Scientist: The target is a K Homology domain-containing protein from Candidatus Altarchaeales: MLPICNICAKTKVLCASCETKLKNEEISELDVKIAQMMYDFGKGEFGFEKAVDVGDFVVVLTQKEDIGKIIGPGGENLRKMEESVGTHIKIMGASSAEEMIYTLIFPANIVSTSRLYLADGRVIKKITINKNDVDKLKMDLHSIKKIVSNLLHTDVEIVVG

The starting binder is a nanobody: QVQLVESGGGLVQPGGSLRLSCAASGFTFFDYDPNWVRQPPGKGLEWVSGIVPNSQFITYADSVEGRFTIIRDNDKKMVYLQMTSLKTEDTAVYYCARYDFPLFSRDAYHEGQGTQVTVSS

Predicted complex (target, then binder):
């Protein structure tokens, strides 16, 4: 399912409901742009939940069943989207928050978990990874933190100990 | 060089069972989560199942959950797909795929030559 309705994705013109979501920041202009391109490939058969620009690339969160459909034969669909967006696009499969965090920090070892009490009253889970494992990460820690904060809908922060 | 070699496909009746194997070489197997994907006749690729390096998290497509089991053997660099209660809808070429863990990109997708599974009465 796309983050905008199929008619908006097809016509490239947002309805009042989708326009309200954009104004309220429930969806981003990046989400709209990707949804419209993805509709051209899939006609609504597959979609994504959210996209985030982490600096060096864009991450698109989707159902695991849709990953291959988004990439397309020989990577053709993803290539066309990358050309229009102007940067690399990488796809992440949605799963439980615990699995997604595991995959993002693998192979780092968790040293400890604890709770952080934020000034706004939120309580978040702090996951401390081993300092000696940071150079083993598959992507830089800054990108991991942006993915966790923007895509995982979870009260978790990754720190180094 | 990266190599993925699937085997174990064949013709089977509905309700039957089949076990697919994938032998991996040419890369550090533990650093990746292998996936099974399939291509039904006249359709695009469908993701079937994936398993993380330590087997702690295993995921399945809704259409196969409860019927298929993915297993990895890190010592032998093998991935298996145990299929039971097969349906005609499971007819496809099955590929063992290595995606860039944890994110998938256009250039890091590797798959073997595939193995044909045909489910028909």

Numbering each chain sequentially, rather than by an antibody scheme, where do they meet?

Colleague: The nanobody's first and second loops sit around target Tyr102, on a helix, and nearby Phe106. Its third loop reaches target strand residues Val59, Lys90, Ile91 and Met92, and the helices carrying Ile67 and Arg79. All structures and binding effects here come from computed models of the complex, not from measurements.

Scientist: The first candidate is F104Y. Binder Phe104 rests against target Ile67 and Ile91, with a backbone-to-backbone hydrogen bond to Ile91. What does adding a hydroxyl do?

Colleague: The candidate is predicted to bind far better and becomes the parent sequence. Tyr104 keeps those contacts, while binder Tyr99 gains target Ile71 and binder Pro102 loses target Met139. The hydroxyl has no evident partner, so the benefit may come from how the loop settles.

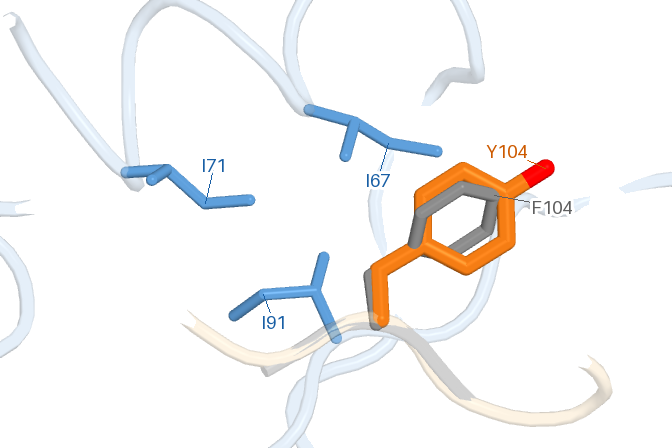
F104Y beside target Ile67, Ile71 and Ile91, with the old side chain gray, the new one orange and target residues blue. Here and below, any dashes link polar atoms that lie close in one sampled model; a bond that most other predictions lack is treated as absent in the text.

Scientist: What about F57I with Y104R? Binder Phe57 lies against target Glu98, Glu99 and Tyr102, and Tyr104 against Ile67 and Ile91.

Colleague: That pair is predicted to bind far worse, with no reliable placement on the target. Losing both rings and putting a charge beside isoleucines could hurt, but the effects can't be separated.

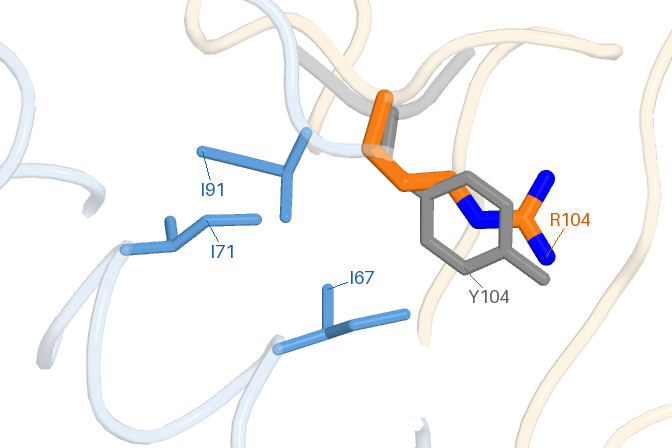
Y104R with target Ile67, Ile71 and Ile91.

Scientist: And F57N alone, replacing that same ring beside target Glu98, Glu99 and Tyr102?

Colleague: It is predicted to bind far worse than the parent sequence, and its position is uncertain. A small amide probably can't replace the ring's broad packing surface.

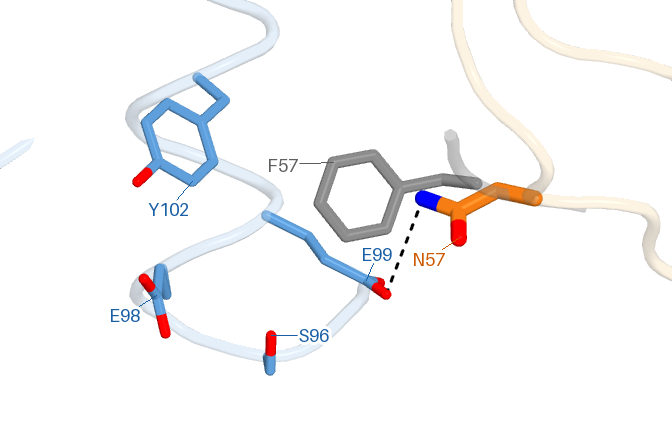
F57N with target Ser96, Glu98, Glu99 and Tyr102.

Scientist: Binder Thr59 touches target Lys64 and hydrogen-bonds to it. How does T59I fare?

Colleague: The prediction is far worse binding, without a dependable model of the complex. Isoleucine keeps threonine's branching but lacks its hydroxyl, suggesting that the hydrogen bond matters or that space is tight.

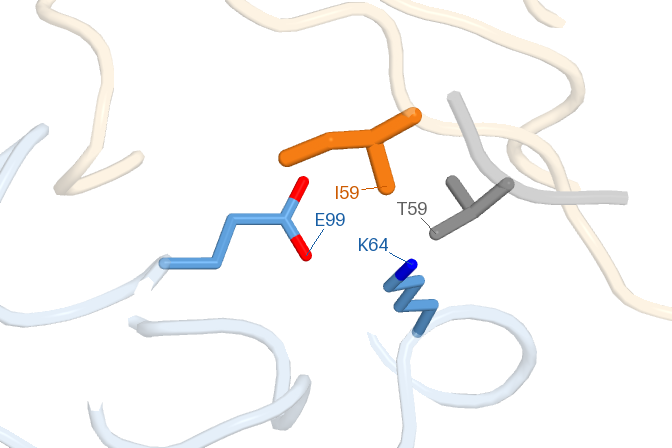
T59I with target Lys64 and Glu99.

Scientist: V52T changes a binder valine that leans on target Tyr102. What happens?

Colleague: This candidate is predicted to bind worse. Thr52 still touches Tyr102, so the contacts don't explain it. Perhaps a hydroxyl suits that aromatic neighbor less than a methyl does.

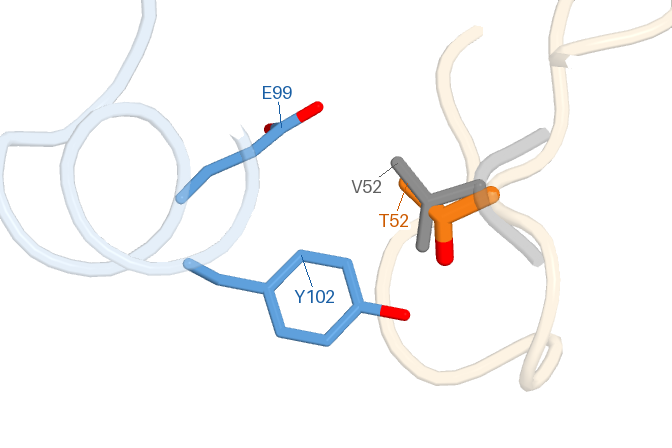
V52T with target Glu99 and Tyr102.

Scientist: Take P102M with L103F. Binder Pro102 touches target Thr103 and Lys138, while Leu103 nestles among target Phe57, Val59, Lys90, Met92 and Met139.

Colleague: Together they are predicted to bind far worse. Phe103 keeps leucine's partners, and Met102 meets target Thr103, Leu104 and Met139. Binder Asp100 gains a salt bridge to target Lys90 and binder Phe101 reaches Lys138, but binder Tyr99 leaves Ile71. Added bulk or the loss of proline's rigidity may distort the loop enough to outweigh the new contacts.

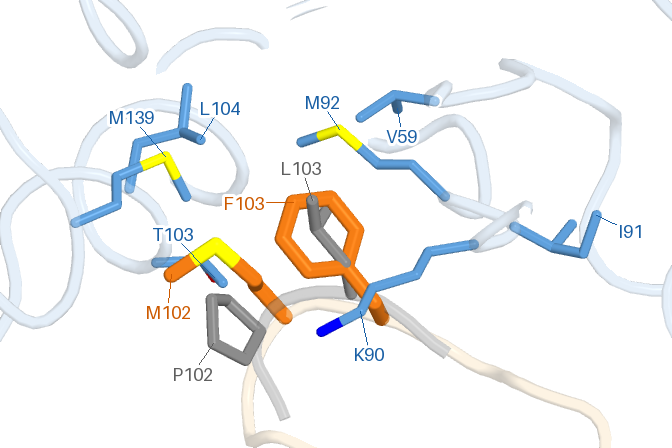
P102M and L103F with target Val59, Lys90, Met92, Thr103, Leu104 and Met139.

Scientist: Suppose L103F, in that largely hydrophobic pocket, comes instead with V52N, at the valine beside target Tyr102?

Colleague: Predicted binding is again far worse, and no trustworthy arrangement emerges. Polarity at binder position 52 may hurt, as V52T suggests, though phenylalanine could contribute too.

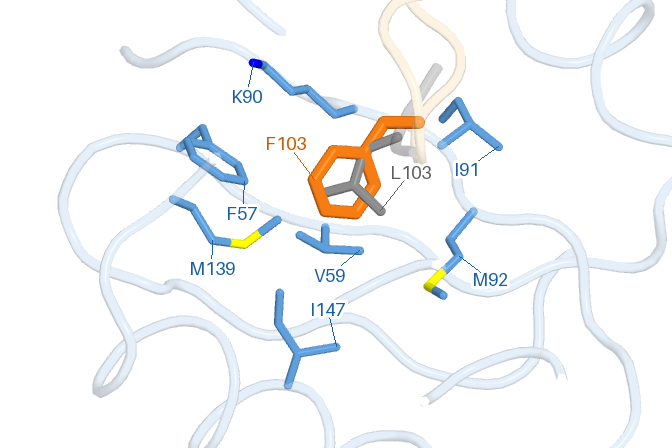
L103F with target Phe57, Val59, Lys90, Met92 and Met139.

Scientist: Binder Asn54 lies against target Tyr102, hydrogen-bonding through both side chain and backbone. What does N54L do?

Colleague: It is predicted to bind far worse. Leu54 retains the backbone bond but now rests on target Phe106, while binder Gln56 meets Tyr102. The lost side-chain hydrogen bond is the likely cost.

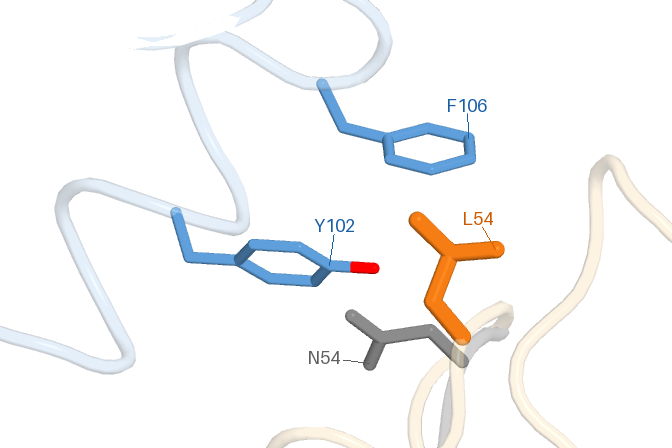
N54L with target Tyr102 and Phe106.

Scientist: How about V52T with P102K, changing the binder's contacts with target Tyr102 and with Thr103 and Lys138, respectively?

Colleague: The candidate is predicted to bind far worse and can't be placed with confidence. V52T alone costs less, so lysine probably adds harm, perhaps by loosening the loop or repelling target Lys138.

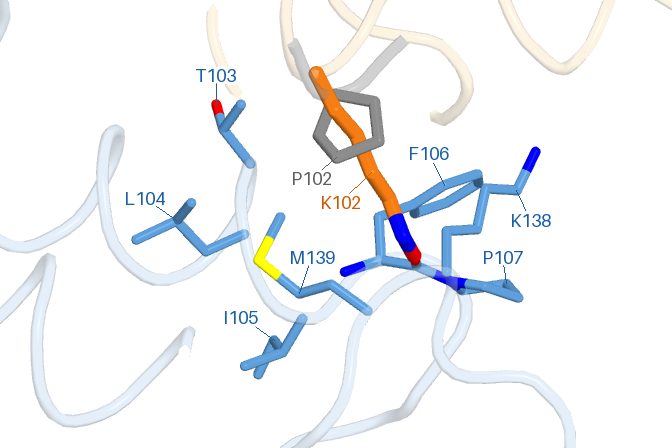
P102K with target Thr103, Leu104, Lys138 and Met139.

Scientist: Y99L and Y104M replace the binder tyrosines touching target Ile71 and the Ile67–Ile91 pair, respectively. What is the result?

Colleague: Far worse predicted binding. Leu99 has no consistent target contact, although Met104 keeps the backbone bond and touches Ile67, Ile71 and Ile91. Aromatic rings may cover this patch better, but neither mutation is tested alone.

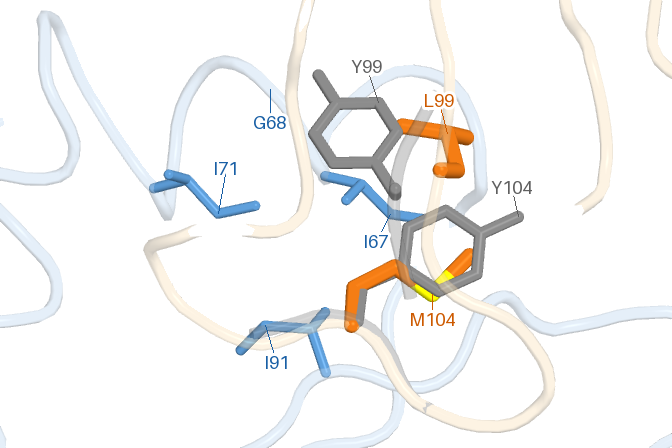
Y99L and Y104M with target Ile67, Gly68, Ile71 and Ile91.

Scientist: Binder Pro53 sits against target Tyr102 and Phe106. What follows from P53L?

Colleague: That candidate is predicted to bind far worse, with no well-defined binding position. Proline probably shapes the second loop while fitting compactly against those rings.

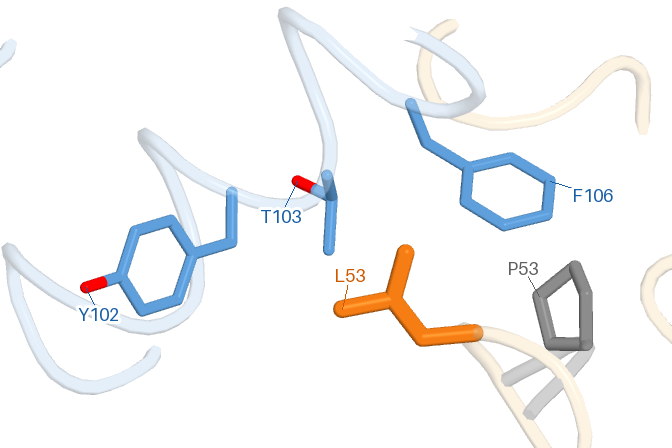
P53L with target Tyr102, Thr103 and Phe106.

Scientist: Consider F30S with P102F. Binder Phe30 touches target Phe106, and Pro102 touches Thr103 and Lys138.

Colleague: The pair is predicted to bind worse. Ser30 only grazes Phe106, and Phe102 meets target Leu104, Lys138 and Met139. Binder Val52 gains target Glu99, but binder Asp31 loses its salt bridge to Lys138, Thr59 its packing against Lys64, and Tyr99 its contact with Ile71. Such scattered changes suggest that the whole binder shifts.

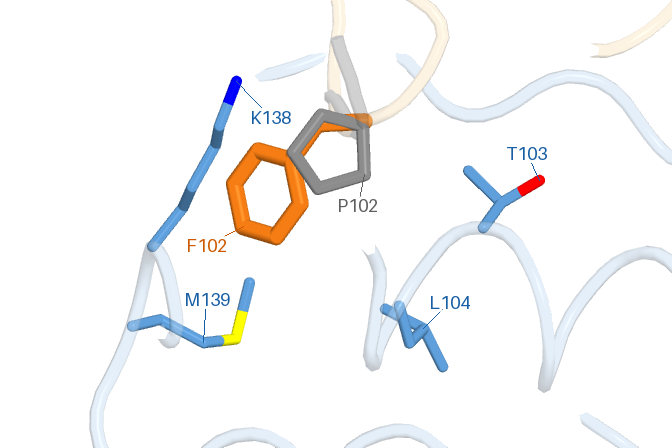
P102F with target Thr103, Leu104, Lys138 and Met139.

Scientist: And F30S with P34M? That replaces the same ring beside target Phe106, plus a binder proline with no stable target contact.

Colleague: This candidate is predicted to bind far better, so both mutations join F104Y in the parent sequence. Ser30 just brushes Phe106, Met34 makes no lasting target contact, and binder Asp31 loses its salt bridge. The contacts don't explain the gain. Met34 might help the nanobody support its loops, but its effect isn't isolated.

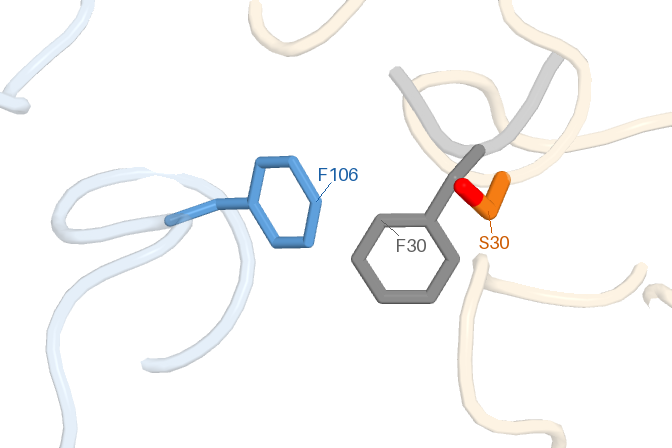
F30S with target Phe106.

Scientist: In this parent sequence, binder Pro102 touches target Thr103, Lys138 and Met139. What does P102F do alone?

Colleague: It is predicted to bind far worse. Phe102 meets target Lys90, Lys138 and Met139, while binder Leu103 loses target Phe57, Lys90 and Met139. The ring seems to displace its neighbor from the pocket.

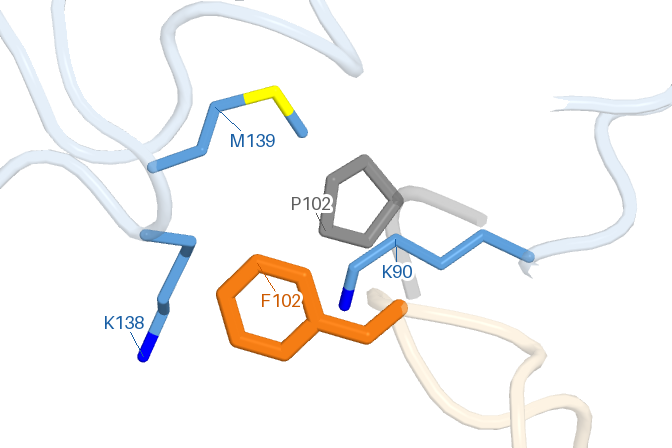
P102F with target Lys90, Lys138 and Met139, the old binder laid onto the new pose.

Scientist: What about L103I with D107Y? Binder Leu103 fills that pocket, while Asp107 has no regular target partner.

Colleague: Binding is predicted to be far worse. Ile103 keeps only target Lys90 and Met139, and Tyr107 finds no steady partner. Branching nearer the backbone may limit isoleucine's reach, though D107Y could also affect the loop.

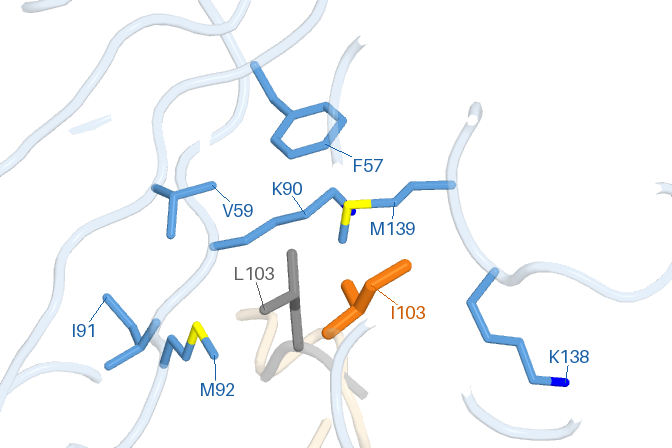
L103I with target Phe57, Val59, Lys90, Met92 and Met139.

Scientist: Another candidate combines D31I and F57K. Binder Asp31 now only skims target Phe106 and Lys138, and binder Phe57 lies against Glu98, Glu99 and Tyr102. How does it compare?

Colleague: It is predicted to bind far worse, with no convincing docked arrangement. Lysine might seem suited to the glutamates, but every candidate replacing binder Phe57 fares poorly, suggesting that ring packing matters more. The share due to D31I is unknown.

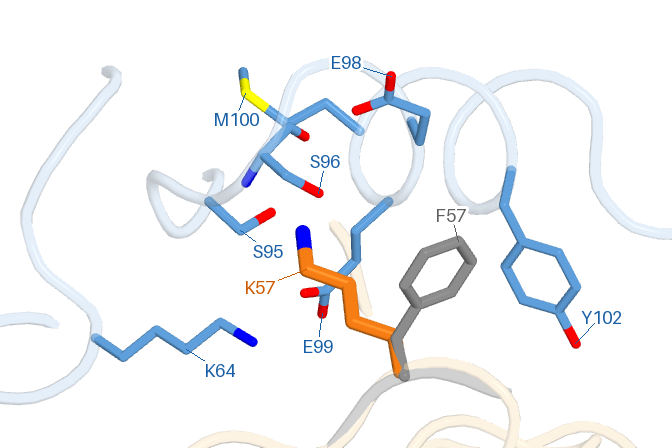
F57K with target Glu98, Glu99 and Tyr102, the variant laid onto the earlier design's pose.

Scientist: And R106W with A108G? Binder Arg106 touches target Leu78 and the like-charged Arg79, and forms a salt bridge with Glu82. Binder Ala108 has no persistent target contact.

Colleague: This candidate is predicted to bind better and becomes the parent sequence. Trp106 lies against target Gly75, Leu78 and Arg79 and hydrogen-bonds to Glu82, while Gly108 has no steady partner. Tryptophan plausibly relieves charge repulsion while keeping a polar link, although glycine may contribute through loop shape.

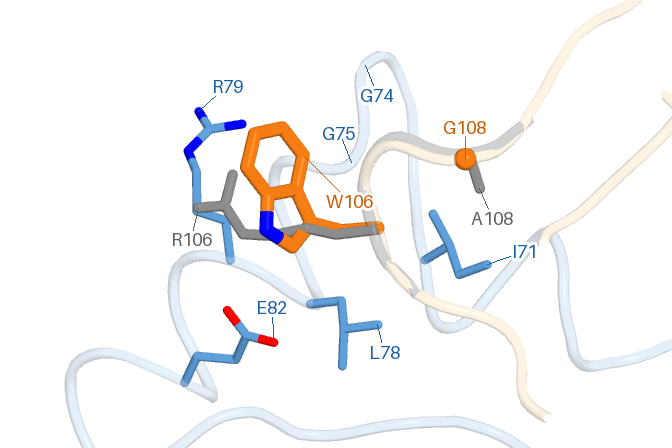
R106W and A108G with target Gly75, Leu78, Arg79 and Glu82.

Scientist: Which candidate ranks highest overall?

Colleague: That one, carrying F30S, P34M, F104Y, R106W and A108G. It is predicted to bind far better than the start, with a confidently modelled interface that includes the salt bridge from binder Asp31 to target Lys138. Its sequence is: QVQLVESGGGLVQPGGSLRLSCAASGFTFSDYDMNWVRQPPGKGLEWVSGIVPNSQFITYADSVEGRFTIIRDNDKKMVYLQMTSLKTEDTAVYYCARYDFPLYSWDGYHEGQGTQVTVSS

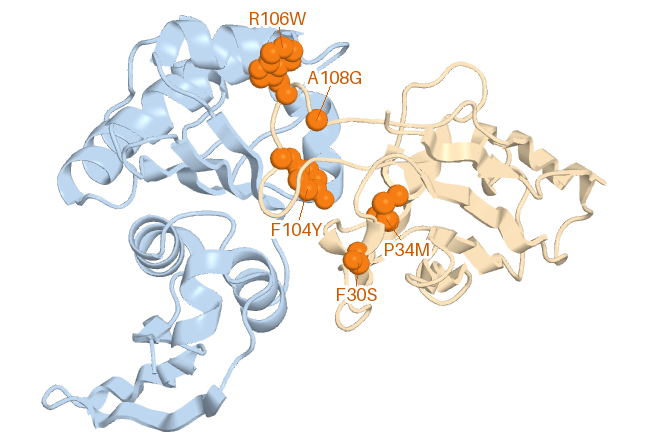
The whole final complex, with the target pale blue, the binder pale orange and side chains that differ from the start as orange spheres.

Scientist: So what does this target want from a binder?

Colleague: The predictions favor a third loop with close-fitting nonpolar surfaces: compact Pro102, Leu103 in the pocket around target Val59 and Met92, and tyrosines at 99 and 104 over the target's isoleucines, with the backbone of 104 bonded to Ile91. Beside target Arg79 and Glu82, they favor tryptophan at 106, a neutral ring that can donate a hydrogen bond, at least alongside Gly108.

Around target Tyr102, they favor small nonpolar Val52, rigid Pro53, hydrogen-bonding Asn54 and aromatic Phe57 on the binder, with Thr59 supplying a hydroxyl for target Lys64. Binder Ser30 and Met34 are favored as a pair, despite little direct contact.

They argue against polar residues at binder position 52, losing the ring at 57, trading the hydrogen bonds at 54 or 59 for hydrocarbon, and replacing the prolines at 53 or 102 with bulkier residues, even when that creates new contacts.